A nanobody against a CarD family transcriptional regulator

A tyrosine on one strand of the target offers a binder both an aromatic ring to lean against and a backbone edge to pair with. The target is a CarD family transcriptional regulator from Eubacteriales, possibly a single domain of it, and the binder is a nanobody. Every structure and outcome here comes from computing and comparing predicted interfaces, and none is measured.

Target sequence: MFEKKEIIYSETLGVCQVAELTRLGAKNGEQVLYYGLKSIADKKKVSYIPVDHHQVLLRPLITYEQAKELAENPPENMTDLQREEVEYVLARGQKA

Starting nanobody, numbered sequentially along its chain: QVQLVESGGGLVQAGGSLRLSCAVSGRLSSNYAVGWFRQAPGKEREFVATIMWSDGVSLYADSVKGRFTISRDTAKNMVFLQMNSLKIEDTALYYCAVDSRGILSPDGSEEGYDYWGQGTQVTVSS

Structure prediction before any mutation:
């Protein structure tokens, strides 16, 4: 489970921040815990997805060493979001 | 693969109410979002409301908050849009759509909605 302010990778947003962990109310219903994810590249892009049973792949960022390897030997089918991740991680220097 | 059929549109006087229905069929994973969008003549299509199928959590466009309610009936695989206090500016073709990845987008983007219905016309008269 990711924490508030953590920088992660989403298959739909690319590099994003867990801007909030919030409980949203269903109509006449229980409170459900959601990630509010904000894209780093486009701060206006926000996604709410449930913390449990979400279908969107979420993961930690690749390491700096992994980003270097991908930049030197990019797979042919690397997505735009994955290229943005590599660039983000490299721009931060020796820490991911 | 996924089919959406809207119904319930029609002519209604300003201040009146109308309920739209969206029948969802086909192969979907266990969790998806269903949205309503509308398009008035000469305008771009705009977001109205969305609901997460699994838990019923909903988001609304500011222009319809307090007047429209989105809901779902899990037994019948249906989503509804209850429209109250209708205004002339609510006149539009209303579309039901599915985001098969199960994302709620507060900015109302059509991005991610990969299945769309044909639309049902709502006309509000003075």
């Amino acid at each position: 489970m990711f924490e508030k302010k953590e920088i992660i990778y989403s298959e739909t947003l690319g590099v994003c921040q867990v801007a909030e962990l919030t409980r949203l109310g269903a109509k006449n219903g229980e409170q459900v815990l959601y990630y509010g994810l904000k894209s780093i590249a486009d701060k206006k892009k926000v996604s709410y997805i449930p913390v449990d049973h979400h279908q969107v792949l979420l993961r930690p960022l690749i390491t700096y060493e992994q980003a270097k390897e991908l930049a030197e030997n990019p797979p042919e089918n690397m997505t735009d979001l994955q290229r943005e991740e590599v660039e983000y991680v490299l721009a931060r220097g020796q820490k991911a | 693969q996924v089919q959406l059929v809207e119904s319930g549109g029609g002519l209604v006087q300003a201040g009146g109410s109308l309920r739209l229905s969206c029948a969802v069929s086909g192969r979907l994973s266990s969790n998806y979002a269903v949205g309503w969008f509308r398009q008035a003549p000469g305008k771009e299509r705009e977001f109205v409301a969305t609901i997460m199928w699994s838990d019923g959590v909903s988001l609304y466009a500011d222009s319809v908050k307090g007047r429209f309610t989105i809901s779902r009936d899990t037994a019948k695989n249906m989503v509804f849009l209850q429209m109250n206090s209708l205004k002339i500016e609510d006149t539009a073709l209303y579309y039901c759509a599915v985001d098969s990845r199960g994302i709620l987008s507060p900015d109302g983007s059509e991005e991610g909605y990969d299945y769309w219905g044909q639309g049902t016309q709502v006309t509000v008269s003075s």

That tyrosine is the target's Y48, whose backbone pairs with L104 in the nanobody's third binding loop, CDR3. CDR2 covers the target's L24, A26, V32 and Y34, while CDR1 reaches its Q55. Each mutant is compared with the working design, the best so far, and only an improvement is carried forward.

Would S29D with V57I change how the nanobody binds? No, predicted binding is essentially the same. In CDR1, D29 touches the target's Q55 without the serine's hydrogen bond. In CDR2, I57 stays against the target's L24 and Y34 but trades A26 and V32 for G25. The binder's R101 also gains a salt bridge to the target's E11, so gains and losses may cancel.

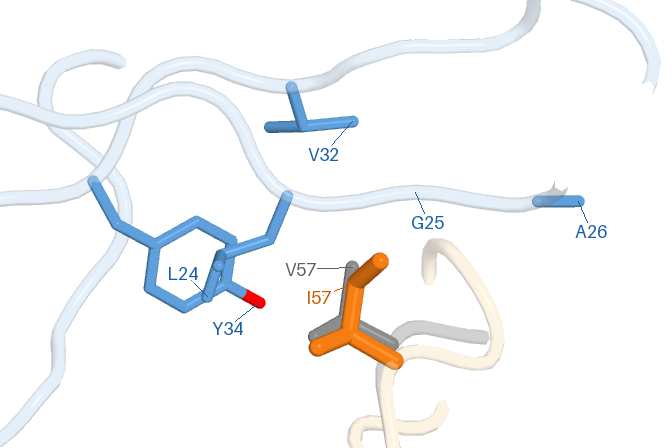
V57I, with the old side chain gray, the new one orange, and target residues L24, G25, A26, V32 and Y34 blue. In every panel, a dashed line is a polar contact in that particular model; some don't hold up in repeat predictions, and the text doesn't count them.

Tighter or looser binding after M52Y? Much looser, by prediction. The CDR2 methionine rests against the target's P50, whereas the mutant cannot be placed reliably. A rigid ring may not fit where a flexible chain does.

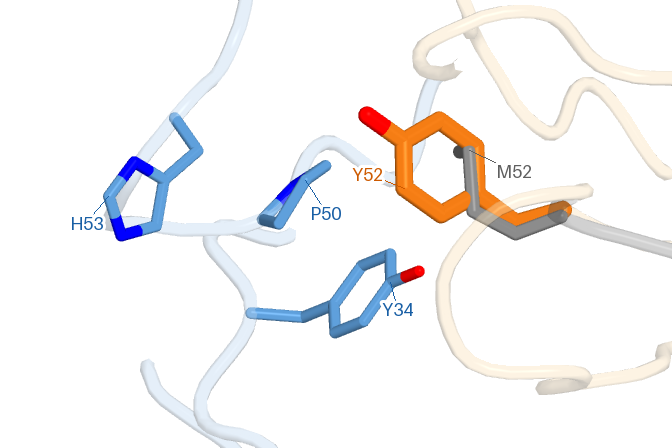
M52Y with target residues Y34, P50 and H53.

Does the mutant carrying S29T and D55L lose or gain affinity? It is predicted to lose a great deal, and its position on the target is uncertain. Beforehand, S29 hydrogen-bonds to the target's Q55, and D55 in CDR2 touches the target's V32 and Y34, hydrogen-bonding to the latter. A leucine side chain cannot make that bond, but either mutation could be responsible.

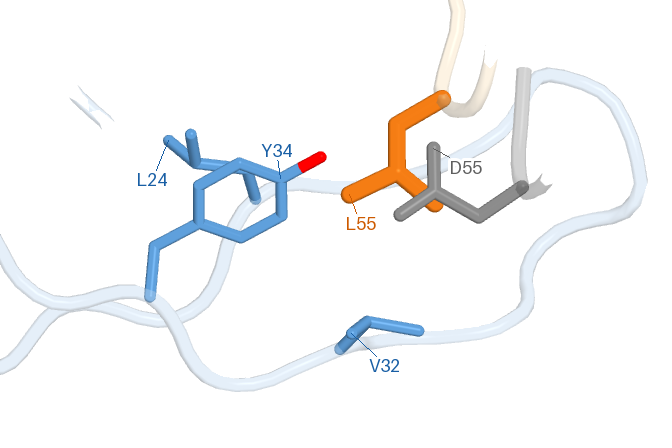
D55L with target residues L24, V32 and Y34.

Would P106L be worth keeping? No, modelled binding declines. The CDR3 proline sits against the target's V46 and Y48, which the leucine only grazes. In this version of the loop, the larger side chain apparently makes the poorer fit.

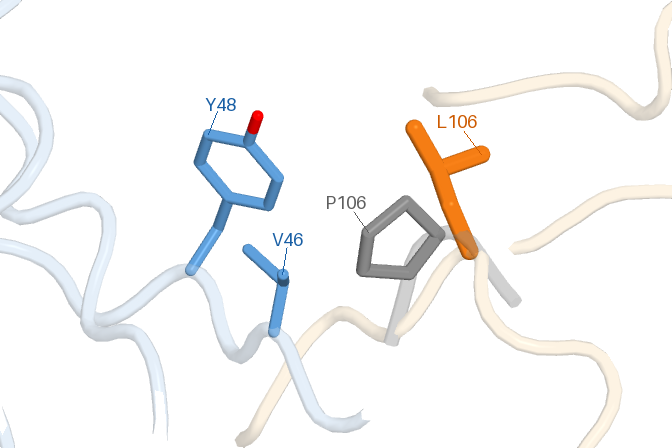
P106L with target residues V46 and Y48.

Would V57L make the nanobody bind any differently? Yes, far more weakly in the prediction. Valine nestles among the target's L24, A26, V32 and Y34, while leucine yields no dependable pose. Since isoleucine is tolerated alongside S29D, this hydrophobic patch may prefer a side chain that branches at the beta carbon, next to the backbone.

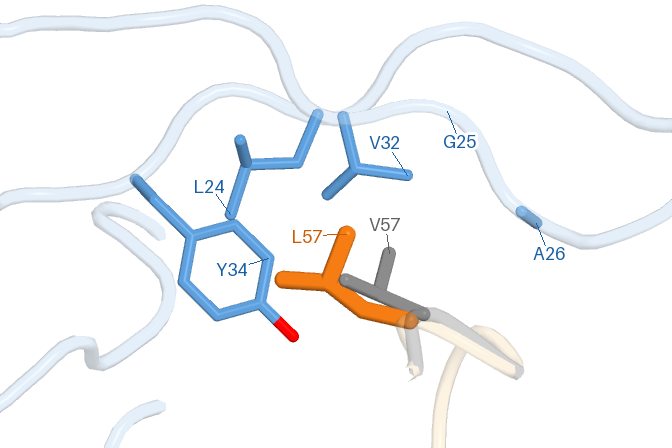
V57L laid onto the earlier design's pose, with target residues L24, G25, A26, V32 and Y34.

Is binding tighter or looser with L104I? It is predicted to be far looser. This CDR3 leucine lies against the target's Y34 and pairs its backbone with the target's Y48. The mutant has no trustworthy placement, so it is only an inference that moving the branch point spoils this fit.

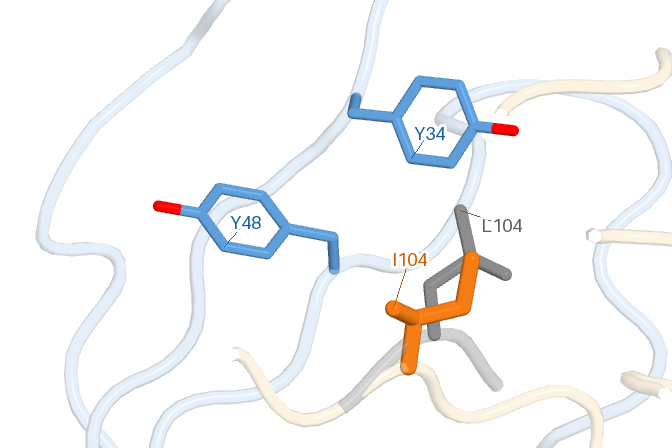
L104I with target residues Y34 and Y48.

Does S105V lose or gain affinity? It loses predicted affinity. Serine and valine alike only brush the target's V46 from CDR3, so the added hydrophobic bulk buys no packing. The binder's N31 loses its backbone hydrogen bond to the target's Q55, suggesting an indirect cost.

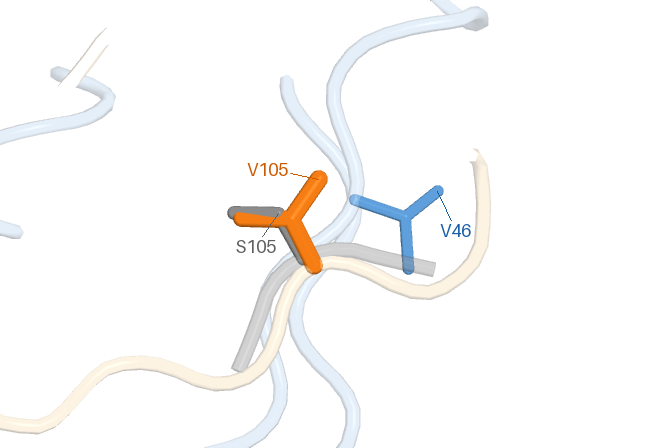
S105V with target residue V46.

If R101K were adopted, would it be worth keeping? Yes, predicted binding improves, and it joins the working design. The CDR3 arginine leans on the target's T12, whereas lysine forms a salt bridge with the target's E11. The shorter side chain may place its positive charge better, outweighing the hydrogen bonds to the target's Q55 that the binder's S29 and N31 lose.

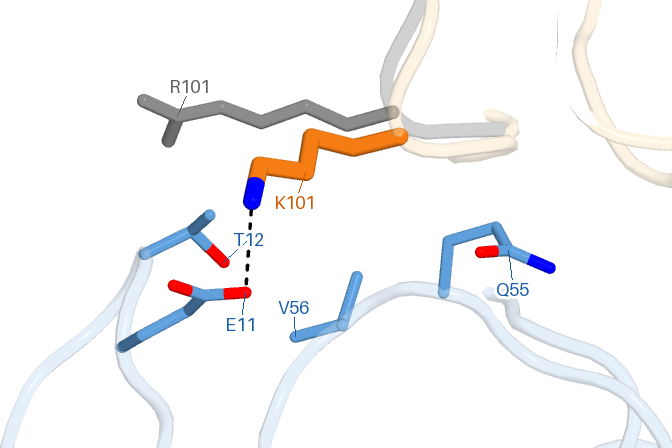
R101K with target residues E11, T12, Q55 and V56.

Would I103T with P106L alter binding? No, the computed result is about the same. In CDR3, I103 contacts the target's T12, S47, I49 and V56, of which the smaller, more polar threonine keeps only I49. L106 merely skims the target's V46, giving up the proline's packing there and at Y48. Hydrogen bonds gained from the binder's S29, N31 and S100 to the target's Q55 may compensate.

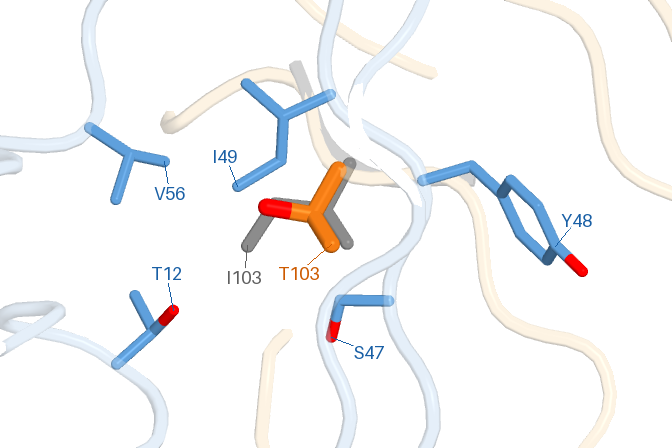
I103T with target residues T12, S47, Y48, I49 and V56.

Tighter or looser after D99N and S100L together? Tighter, as modelled, and both CDR3 mutations are kept. Residue 99 has no lasting target contact before or after. S100 hardly reaches the target's Q55, but L100 makes a backbone hydrogen bond to it, and the binder's N31 bonds to it and touches it again. The binder's L59 gains contact with the target's Y48, while M52 leaves the target's P50 and P106 leaves its V46. The loop may be settling differently, though neither mutation can be credited alone.

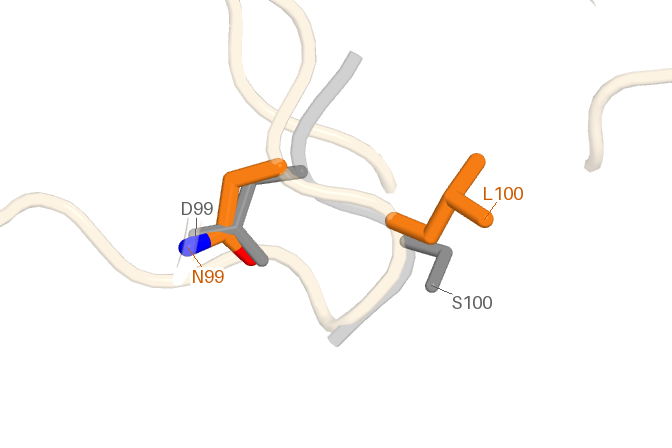
S100L and D99N, with no target residue close enough to draw.

Is affinity lost or gained with S109G? It is lost, according to the prediction. Neither residue holds a steady target contact at this CDR3 position. The binder's D55 stops resting on the target's Y34, but the contacts do not show why.

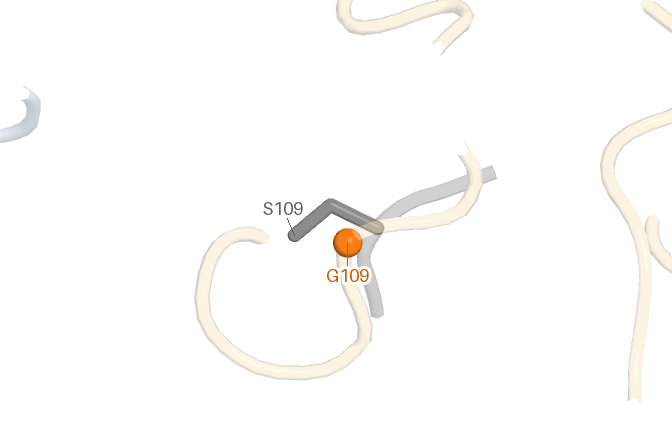
S109G, with no target residue close enough to draw.

Would D55N be worth adopting? No, predicted binding declines. Asparagine keeps the hydrogen bond to the target's Y34 and adds a backbone bond with its K27, but lacks the aspartate's close contact with V32 and Y34. The binder's K101 gains the target's V56, while L104 loses packing against the target's Y48. The lost packing may outweigh the additions.

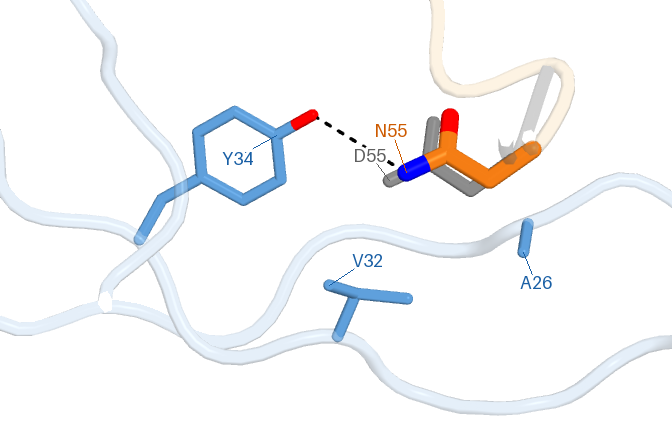
D55N with target residues A26, V32 and Y34.

Would G102Y leave binding any different? Yes, it is expected to be far weaker. The CDR3 glycine lies just within reach of the target's Y48, I49, P50 and Q55, and with tyrosine no reliable complex emerges. The loop may need glycine's small size or its backbone freedom.

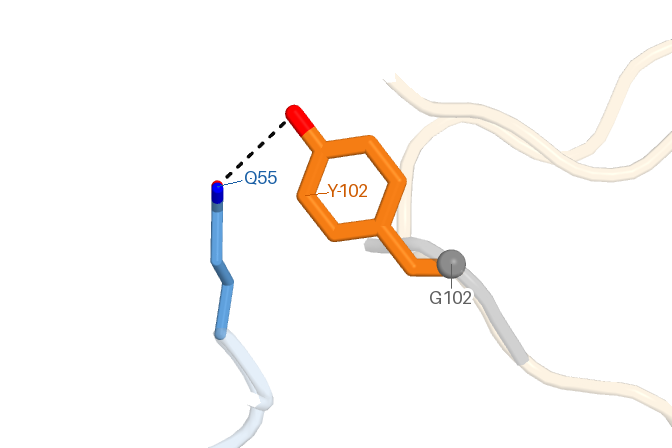
G102Y with target residue Q55.

Does D55W tighten or loosen binding? It loosens predicted binding greatly and leaves the pose uncertain. Aspartate fits against the target's V32 and Y34 and hydrogen-bonds to the tyrosine. Tryptophan is much bulkier and probably cannot reproduce that arrangement.

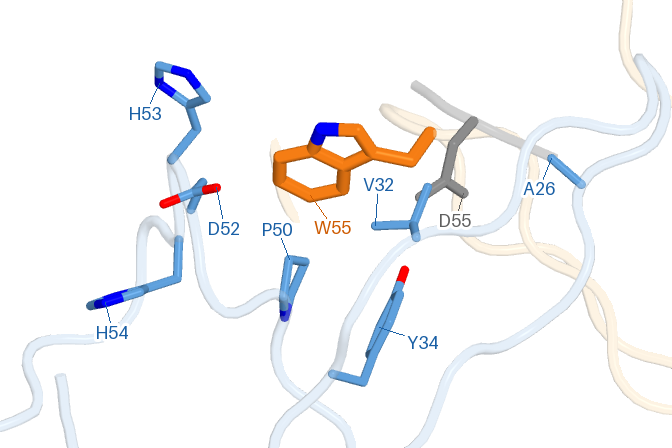
D55W with target residues A26, V32, Y34, P50, D52, H53 and H54.

Does the I103L mutant lose or gain affinity? It loses heavily in the prediction. Leucine still meets the target's T12, I49 and V56 but misses S47. The binder's D55 loses packing against the target's Y34, while S29 regains its bond to the target's Q55. These modest changes hardly explain so large a drop. Threonine also misses S47 yet is tolerated alongside P106L, so the beta branching it shares with isoleucine may matter.

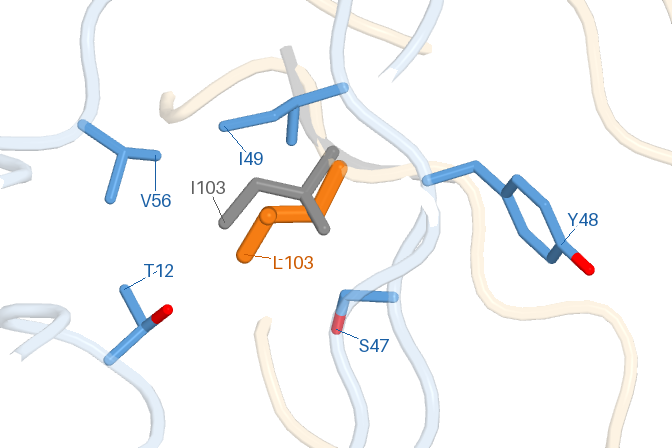
I103L with target residues T12, S47, Y48, I49 and V56.

Is L59T worth keeping? No, computed binding falls sharply. The CDR2 leucine lies against the target's Y48, while the shorter threonine holds no steady contact. The binder's L100 also loses its bond to the target's Q55, and the binder's D107 lets go of the target's K45 and the backbone of V46. L59 may therefore help seat CDR3 as well as cover the tyrosine.

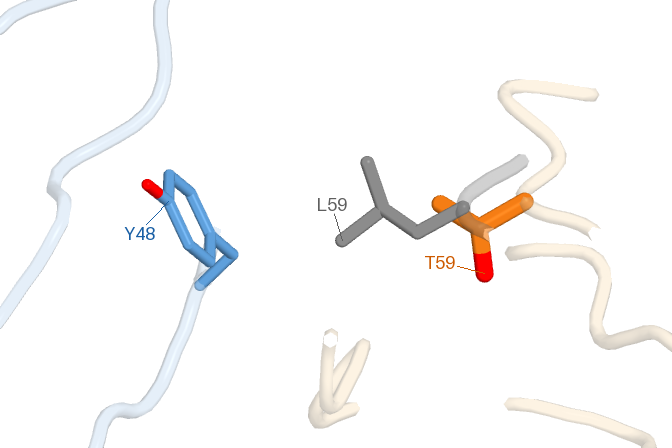
L59T with target residue Y48.

Would P106L change how the present working design binds? Yes, it is predicted to bind more strongly, and the mutation is kept. Proline here touches only the target's Y48, whereas leucine lies against both V46 and Y48 and pairs its backbone with V46. Unlike proline, it has a backbone NH to donate. The binder's L59 gains the target's L24, and D55 gains the target's A26 while giving up V32 and the Y34 hydrogen bond. The binder's N31 loses packing against the target's Q55. P106L lowers predicted binding in the starting design, so the mutations since adopted at 99 to 101 probably let the loop accommodate it.

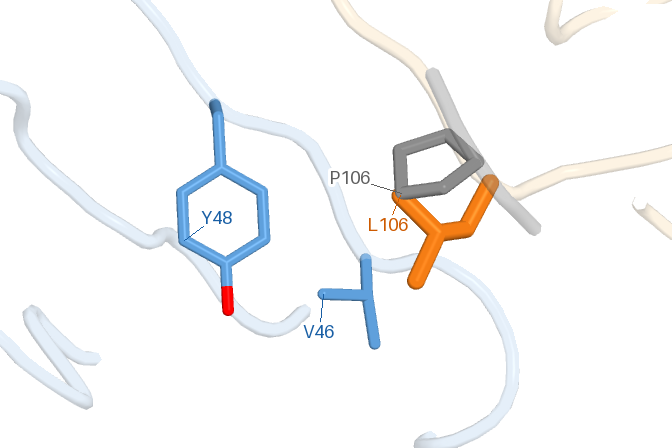
P106L with target residues V46 and Y48.

Tighter or looser after L106G? Far looser, as predicted. Glycine keeps the backbone bond with the target's V46 but has no side chain to cover V46 and Y48. The binder's D55, L59 and L104 lose packing against the target's A26, L24 and Y48, respectively, and new CDR1 contacts with the target's H53 and Q55 do not make up for it. The backbone bond alone appears insufficient.

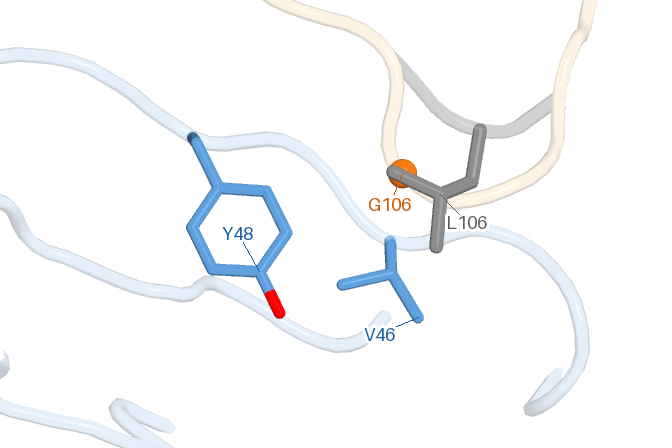
L106G with target residues V46 and Y48.

The best design overall carries D99N, S100L, R101K and P106L. It is predicted to bind far better than the starting nanobody, and its interface is modelled with confidence.

Final sequence: QVQLVESGGGLVQAGGSLRLSCAVSGRLSSNYAVGWFRQAPGKEREFVATIMWSDGVSLYADSVKGRFTISRDTAKNMVFLQMNSLKIEDTALYYCAVNLKGILSLDGSEEGYDYWGQGTQVTVSS

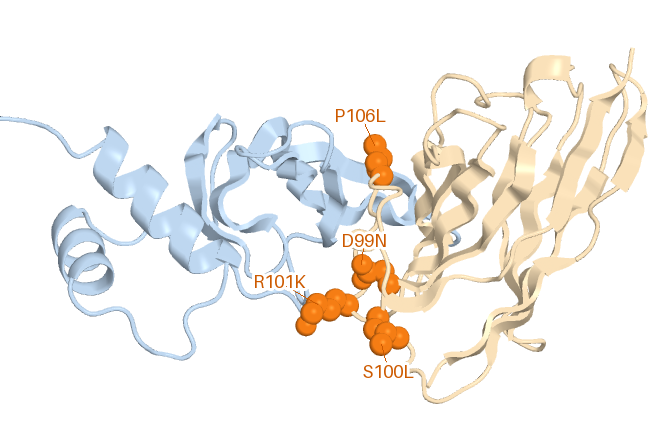
The whole final complex, with the target pale blue, the binder pale orange and the side chains that differ from the start as orange spheres.

For this target, the predictions favor a CDR3 that pairs its backbone with the strand bearing V46 and Y48 and covers it with hydrophobic side chains. Leucine suits binder position 104, and also 106 once N99, L100 and K101 are present. The binder's I103 fits against the target's T12, I49 and V56, with glycine beside it at 102. In CDR2, the predictions favor V57 on the target's L24, A26 and Y34, L59 across its L24 and Y48, flexible M52 by its Y34, and aspartate at 55 by its A26 and K27. Around this core, the binder's K101, E111 and framework E44 form salt bridges with the target's E11, K45 and K44, respectively, and the binder's N31 hydrogen-bonds to the target's Q55.

The predictions disfavor large aromatic rings at binder positions 52, 55 and 102, asparagine at 55, threonine at 59, valine at 105, and glycine at 106 or 109. They also warn against treating similar hydrophobic residues as interchangeable: positions 57 and 103 appear to want branching next to the backbone, while 104 wants leucine's branch farther out.